Designing a minibinder against D-dopachrome decarboxylase

A proline just after the initial methionine, the catalytic hallmark of this enzyme family, lies at the site explored here. The target was D-dopachrome decarboxylase from Polypteridae, and the binder was a helical protein of 91 residues. All structures and outcomes below came from a structural model, so they are plausible predictions that no experiment has checked.

Target sequence: MPFLDLESNIPATRFTDDFVKKLCSSAAEILSKPKERINAVVKAGLPMQIGGSMEPCVILTVSAVTVVSTAELNKEHSAKFFQFLMKELQLSEDRIVLRFCPLETWQVGKKGTVMTFL

Starting binder sequence: SPAAARLIRALAENLDFRKFMMRRFDPPYKEELARSPDGGTRAGRARAARRALRRVARQRGPTRRERRFERRLARLGERALGELMRLAFLV

Here is the predicted structure of the unmutated complex.
Amino acid sequence: MPFLDLESNIPATRFTDDFVKKLCSSAAEILSKPKERINAVVKAGLPMQIGGSMEPCVILTVSAVTVVSTAELNKEHSAKFFQFLMKELQLSEDRIVLRFCPLETWQVGKKGTVMTFL
Amino acid sequence: SPAAARLIRALAENLDFRKFMMRRFDPPYKEELARSPDGGTRAGRARAARRALRRVARQRGPTRRERRFERRLARLGERALGELMRLAFLV
Repeated sequence: MPFLDLESNIPATRFTDDFVKKLCSSAAEILSKPKERINAVVKAGLPMQIGGSMEPCVILTVSAVTVVSTAELNKEHSAKFFQFLMKELQLSEDRIVLRFCPLETWQVGKKGTVMTFL
Repeated sequence: SPAAARLIRALAENLDFRKFMMRRFDPPYKEELARSPDGGTRAGRARAARRALRRVARQRGPTRRERRFERRLARLGERALGELMRLAFLV
């Protein structure tokens, strides 16, 4: 059950429902996870700086149980997420930062319990 | 056992295995789950997975790698298979 947290200084009008659907579909393919298990939040119009610049940028945090636990896996994911973000948001690669956060089942709460017990 | 848990986790982390699971296994697995009155339990998911695996084994055109994944799934006990289904499809 991956969690996508996208933070950006790009205005909220750019992040339509269609964009969110595309992001979730892309993530499902990139991570090889069921599309219905992808969760996404977009936080837009934020004051942000990356690489010493306040020009348009994004930080995407990808948190998941399984598949984000090694450098080798995340290198492959990173290339594909960069391609998606550069195309969809018209950003050069130096305006994008990814964070990969491996989770365990006991760190994911659902139905009043944790995924360890579901 | 800790060794079995490590093997299941390693398989769930293998992207080629996951691509096989999403492309070949998921459609028949979801159909078998929908027919299963106990599909919400680990044991029920494992039984649905075994039925799905028998269907996948009858499909034509598997790659050599896909055939190896089929054999790996066929060797798993019910408990291990149920845990793998949780790691592959629920989390």

Every replacement was made in the binder, and each design was built on and compared with the best so far, called the current lead.

The first design combined R9L, E13D and R86K. Binder R9 formed a salt bridge with target E104 and touched T66, E13 hydrogen-bonded to target S69 and the V67 backbone, and R86 bonded to the target M115 backbone. For this variant, the predicted affinity held about steady, and the starting binder remained the lead. L9 lost the salt bridge, but D13 kept the hydrogen bonds and K86 also reached the target T116 backbone. Gains and losses may have cancelled.

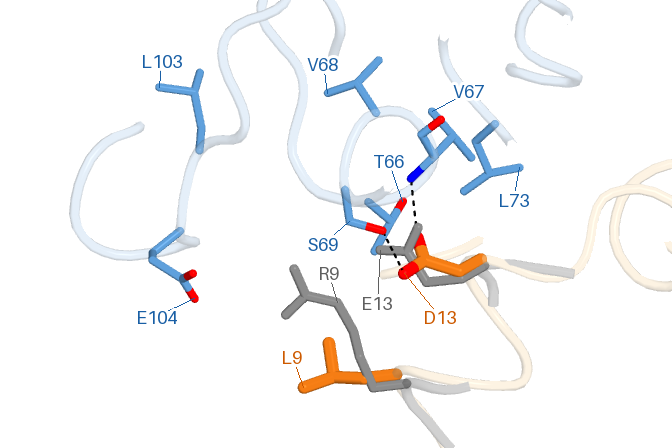
E13D and R9L near target T66, V67, S69 and E104, with old side chains gray, new ones orange and target residues blue. Throughout, dashed lines are the polar contacts of just the one model drawn; the text follows the consensus of the predictions, so the two can differ.

Next came E13I, M22I and L87A. Binder E13 bonded to the target loop spanning V67 and S69, M22 lay against target S32, K33 and P34, and L87 grazed target K33 and T66. Versus the current lead, this variant was predicted to be a far weaker binder. I22 and A87 made much the same contacts as before, while I13 touched only target T66. An isoleucine side chain cannot hydrogen-bond, making position 13 a plausible, though not isolated, cause.

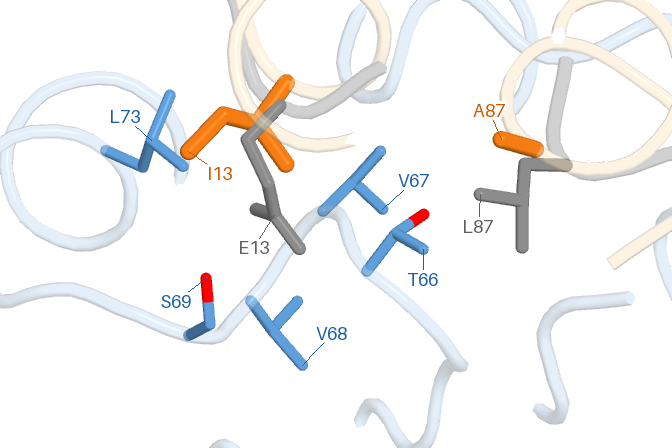
E13I and L87A near target T66, V67 and S69.

A12L, E13Q and R64S followed. Binder A12 brushed target T66 and V67, E13 bonded to that same loop, and R64 had no lasting contact. The modelled complex was likely much looser than with the current lead. L12 rested against target T66, while Q13 lost the hydrogen bonds and shifted to target T70. Either the missing charge or crowding by the neighbouring leucine could have dislodged it.

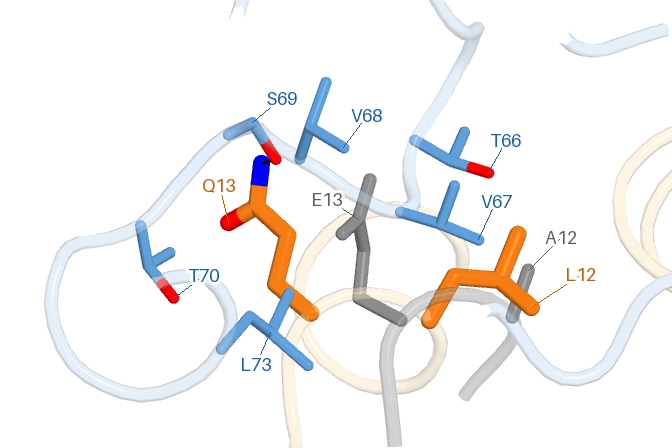
E13Q and A12L near target T66, V67, S69 and T70.

R72I changed a residue in the binder's fourth helix that made no regular contact with the target. Seemingly, the variant's computed affinity was higher, and it became the current lead. I72 also stayed clear of the target, but binder R86 gained a hydrogen bond to the target T116 backbone, and the L90 backbone gained one to target R37. The effect was presumably indirect, perhaps through the seating of the binder's last helix.

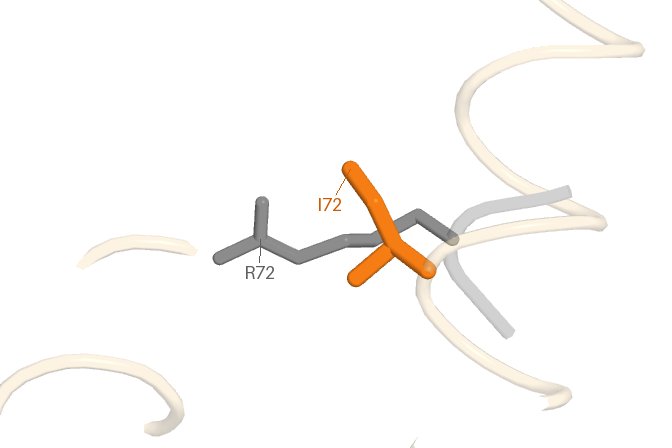
R72I, with no target residue close enough to be drawn.

The next design carried L15N, R86K and L90E. Binder L15 sat against target L73 and H77, R86 met target T116 and L118, and the L90 backbone bonded to target R37. The predicted affinity declined. N15 traded its packing for a hydrogen bond to target E76, K86 bonded to the target M115 and T116 backbones, and E90 formed a salt bridge with R37. Binder E13 lost its bond to target V67. The new polar contacts may not have repaid the lost hydrophobic packing.

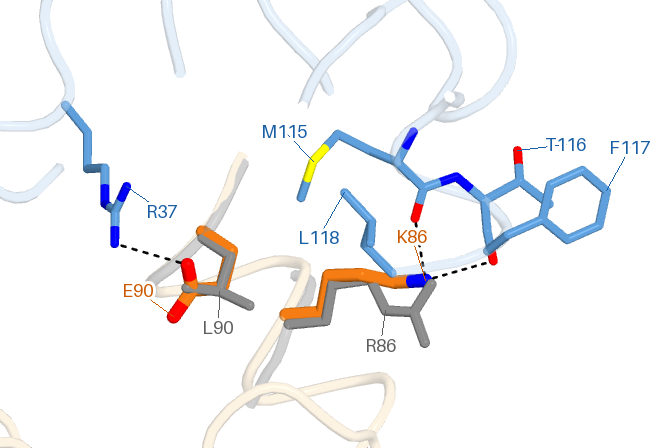
R86K and L90E near target R37, M115, T116 and L118.

D16P, D26Y and P62K altered binder residues that had no persistent target contact. Versus the current lead, this variant was predicted to be the stronger binder, and all three replacements were carried forward. Y26 lay against target P34 and E36 and hydrogen-bonded to E36, while P16 and K62 remained out of contact. Binder F89 also met target P34. An aromatic ring suits a proline surface, and a hydroxyl suits a carboxylate, so tyrosine was the likeliest contributor, although it was not tested alone.

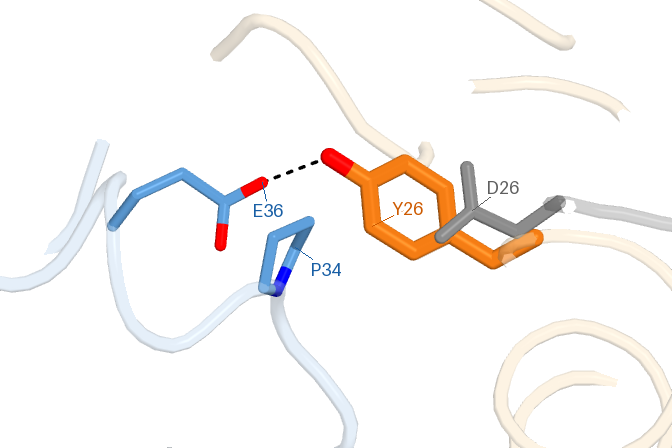
D26Y beside target P34 and E36.

M22L was then paired with R45L. Binder M22 covered target S32, K33 and P34, and R45 hydrogen-bonded to the backbone of L118, the target's last residue. The modelled complex was likely looser than with the current lead. L22 touched the same residues as methionine, but L45 lost contact, and binder L90 came away from target M115. Either the lost bond or the branched shape of L22 could have been responsible.

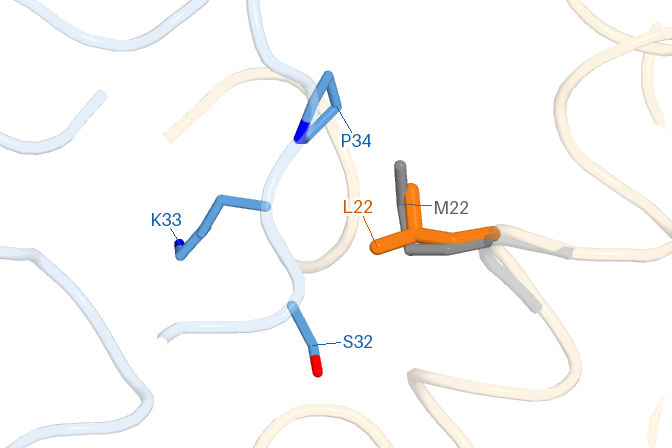
M22L beside target S32, K33 and P34.

M22E changed that same methionine alone, on the target's S32 to P34 stretch. The variant's computed affinity appeared far lower than the lead's. E22 only skimmed target E29 and S32, and binder E13 lost its bond to target V67. This patch probably favours a nonpolar side chain: a carboxylate is costly to bury, and here it also approached a target glutamate.

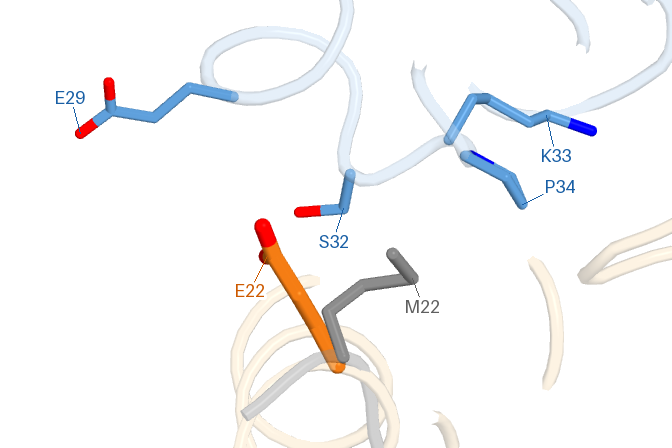
M22E near target E29, S32, K33 and P34.

A12Y enlarged a binder alanine that had only brushed target T66 and V67. For this variant, the predicted affinity fell. Y12 made fuller contact with both, but binder E13 lost its hold on them and L15 left target L73. As may have happened with leucine here, the added bulk seemed to displace useful neighbours.

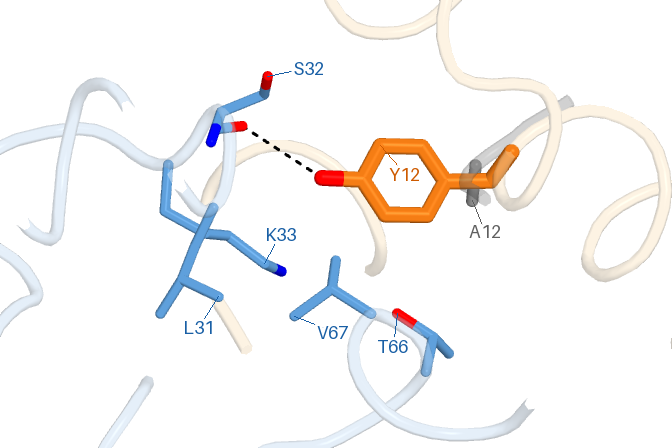
A12Y near target T66 and V67.

R45M replaced the binder arginine that bonded to the target L118 backbone. Versus the current lead, it was predicted to be about an equally good binder, and it was not kept. M45 made no lasting contact, while binder V91 gained one with target T105. The arginine's bond therefore looked dispensable, and its loss alone was unlikely to explain the earlier result with M22L and R45L.

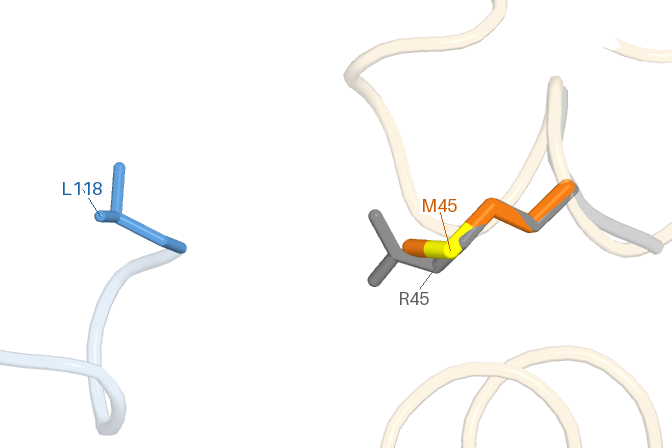
R45M near target L118.

M22F, Y26A and R86Y came together. Binder M22 and Y26 both touched target P34, Y26 also bonded to target E36, and R86 bonded to the target M115 backbone. The modelled complex was likely far looser than with the current lead. F22 reached target S32 and K33 but not P34, A26 lost contact altogether, and Y86 kept the M115 bond. Uncovering P34 and releasing E36 offered a reasonable explanation, though the blame could not be divided.

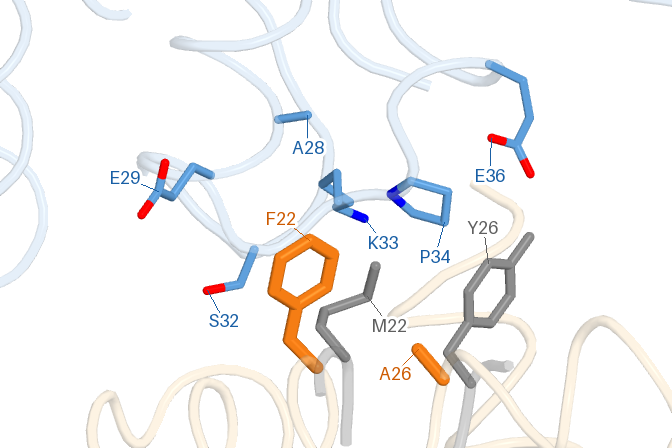
M22F and Y26A near target S32, K33, P34 and E36.

R18Q and K19E changed adjacent positive residues. Binder R18 bonded to the target S32 backbone and touched V67, but lay near the positive target K33, while binder K19 lay near target K80. Seemingly, the computed affinity was higher, and this became the current lead. Q18 kept the S32 bond and the contact with K33 without the charge, and the binder A88 backbone gained a bond to K33. Relief of repulsion probably helped, although E19 now sat near the like-charged target E76, and neither replacement was tested separately.

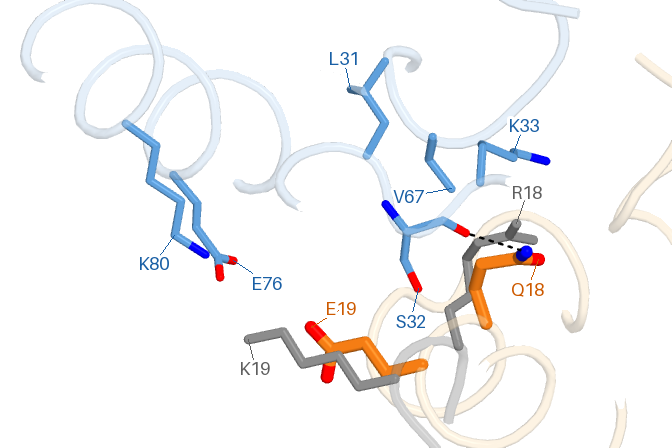
R18Q and K19E near target S32, K33, E76 and K80.

R45H revisited the binder arginine bonded to the target L118 backbone. The predicted affinity declined. H45 had no stable target contact, but neither had the tolerated methionine, so the contacts did not explain the difference. A long, flexible side chain may simply suit this binder helix better.

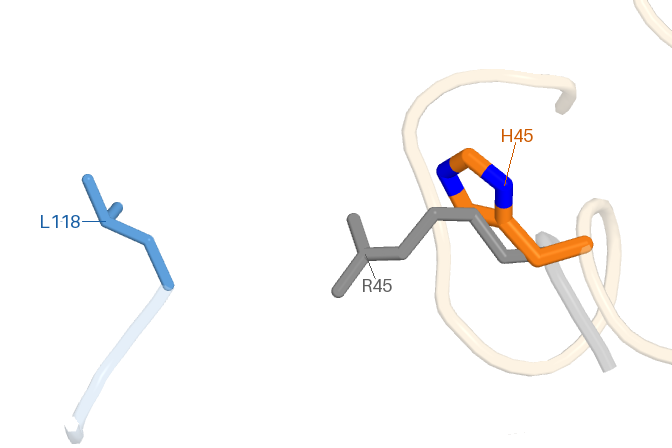
R45H near target L118.

A88E changed a binder alanine whose backbone bonded to target K33. Versus the current lead, the variant was expected to be a much weaker binder. E88 kept the backbone bond but formed no salt bridge with the lysine. Elsewhere, binder R9 lost its salt bridge with target E104, and Q18 let go of target S32. The larger, charged side chain may have shifted how the binder sat.

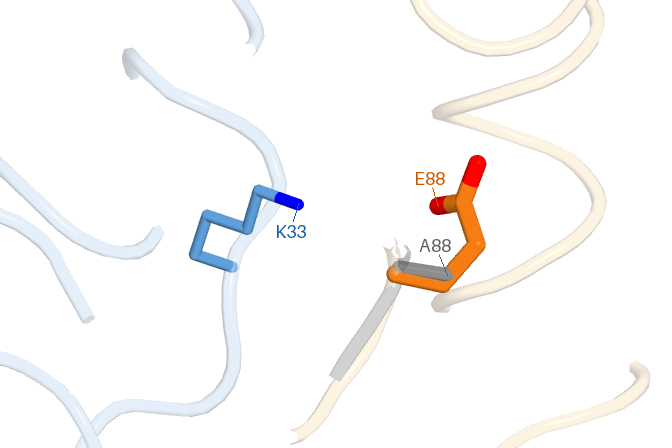
A88E beside target K33.

M22I was next combined with V91T. Binder M22 covered target S32 to P34, while the terminal V91 nestled against target V65 and M115 and shared a backbone hydrogen bond with target M1. The modelled complex was likely much looser than with the current lead. Both new residues kept those contacts, and binder R86 slipped off target L118, which explained little. A hydroxyl among nonpolar neighbours at 91, or branching at 22, might have been costly.

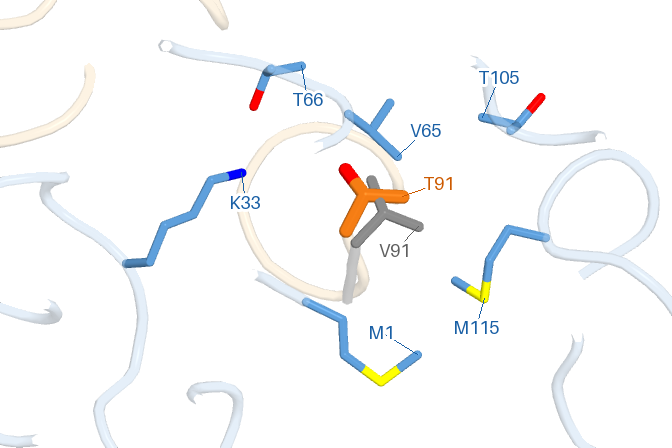
V91T near target M1, V65 and M115.

E13D was then tried alone, shortening the binder glutamate that touched target T66 and bonded to V67 and S69. Its computed affinity seemed about the same as the lead's, and it was not adopted. D13 lost the T66 contact but kept the hydrogen bonds, suggesting that the carboxylate mattered more than the side chain's length.

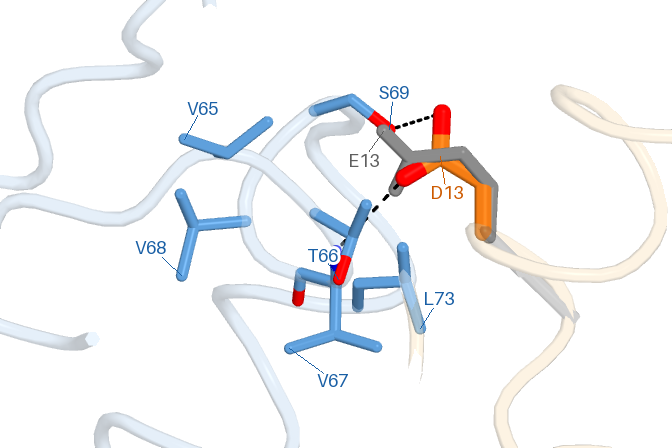
E13D near target T66, V67 and S69.

L87K replaced a binder leucine that rested against target T66 and bonded through its backbone to target K33. For this variant, the predicted affinity dropped. K87 kept the backbone bond but left T66, and binder R9 lost a hydrogen bond to the target V65 backbone. A charged side chain probably fitted this spot less well than a nonpolar one.

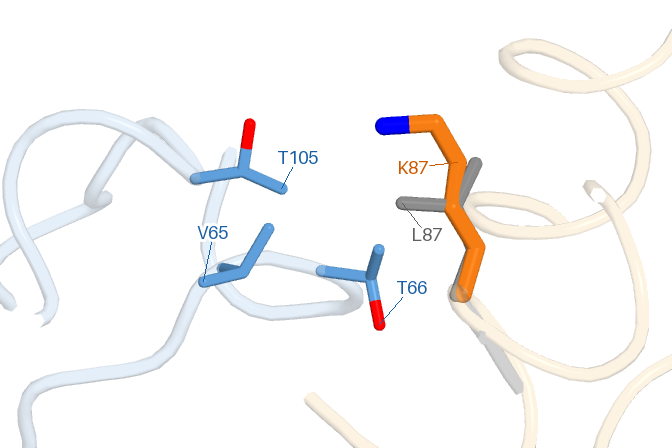
L87K near target V65 and T66.

R9K, A12G and R45W were made together. Binder R9 engaged target V65 and E104, A12 brushed target T66 and V67, and R45 bonded to target L118. Versus the current lead, this variant was predicted to be a far weaker binder. K9 and W45 made no lasting contact, while G12 still grazed the loop. Since an earlier design had tolerated losing the R9 salt bridge, glycine's tendency to loosen helices and the bulk of tryptophan were also suspects.

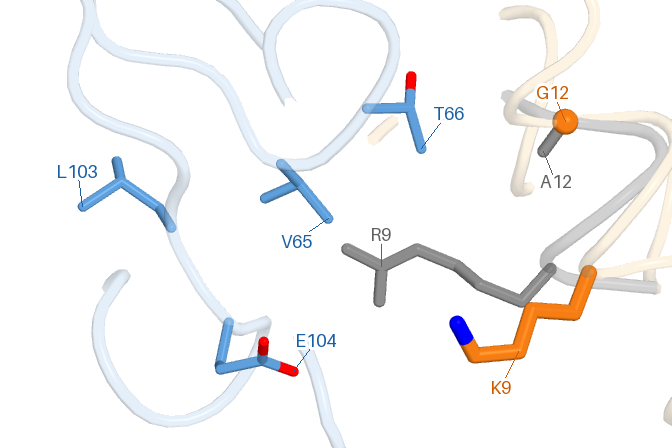
R9K and A12G near target V65, T66 and E104.

The best design overall was the lead established by R18Q and K19E, which also carried R72I, D16P, D26Y and P62K. It was predicted to bind far better than the starting binder, with a confidently modelled interface.

Final binder sequence: SPAAARLIRALAENLPFQEFMMRRFYPPYKEELARSPDGGTRAGRARAARRALRRVARQRGKTRRERRFERILARLGERALGELMRLAFLV

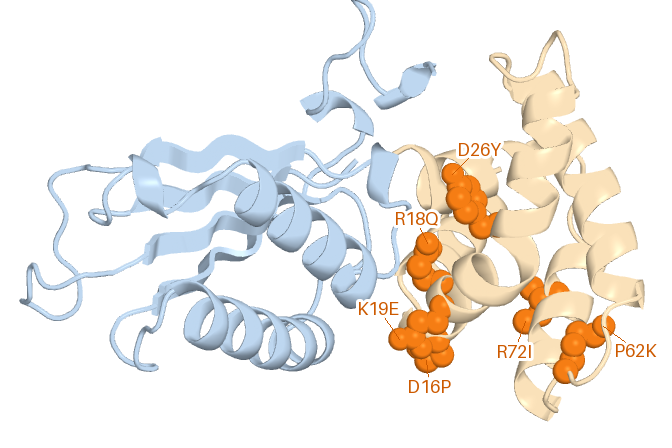
The whole final complex, with the target pale blue, the binder pale orange and side chains that differ from the start as orange spheres.

The predictions favoured a binder that gripped the target's S32 to E36 stretch and its V65 to S69 loop together. On the first, they favoured methionine at binder position 22, tyrosine at 26 to cover P34 and bond to E36, and neutral glutamine at 18 beside K33. On the second, they favoured a carboxylate at binder position 13, with alanine at 12 and leucine at 87. The best design also kept binder L15 against target L73 and H77, V91 against target V65 and M115, and R9 paired with target E104, though these were never changed singly.

The clearest things to avoid were glutamate at binder positions 22 and 88, lysine at 87, a bulky ring at 12, and histidine at 45, where arginine or methionine served. New contacts did not guarantee better predicted binding when they displaced existing ones, and isoleucine at binder position 72 was favoured without touching the target at all.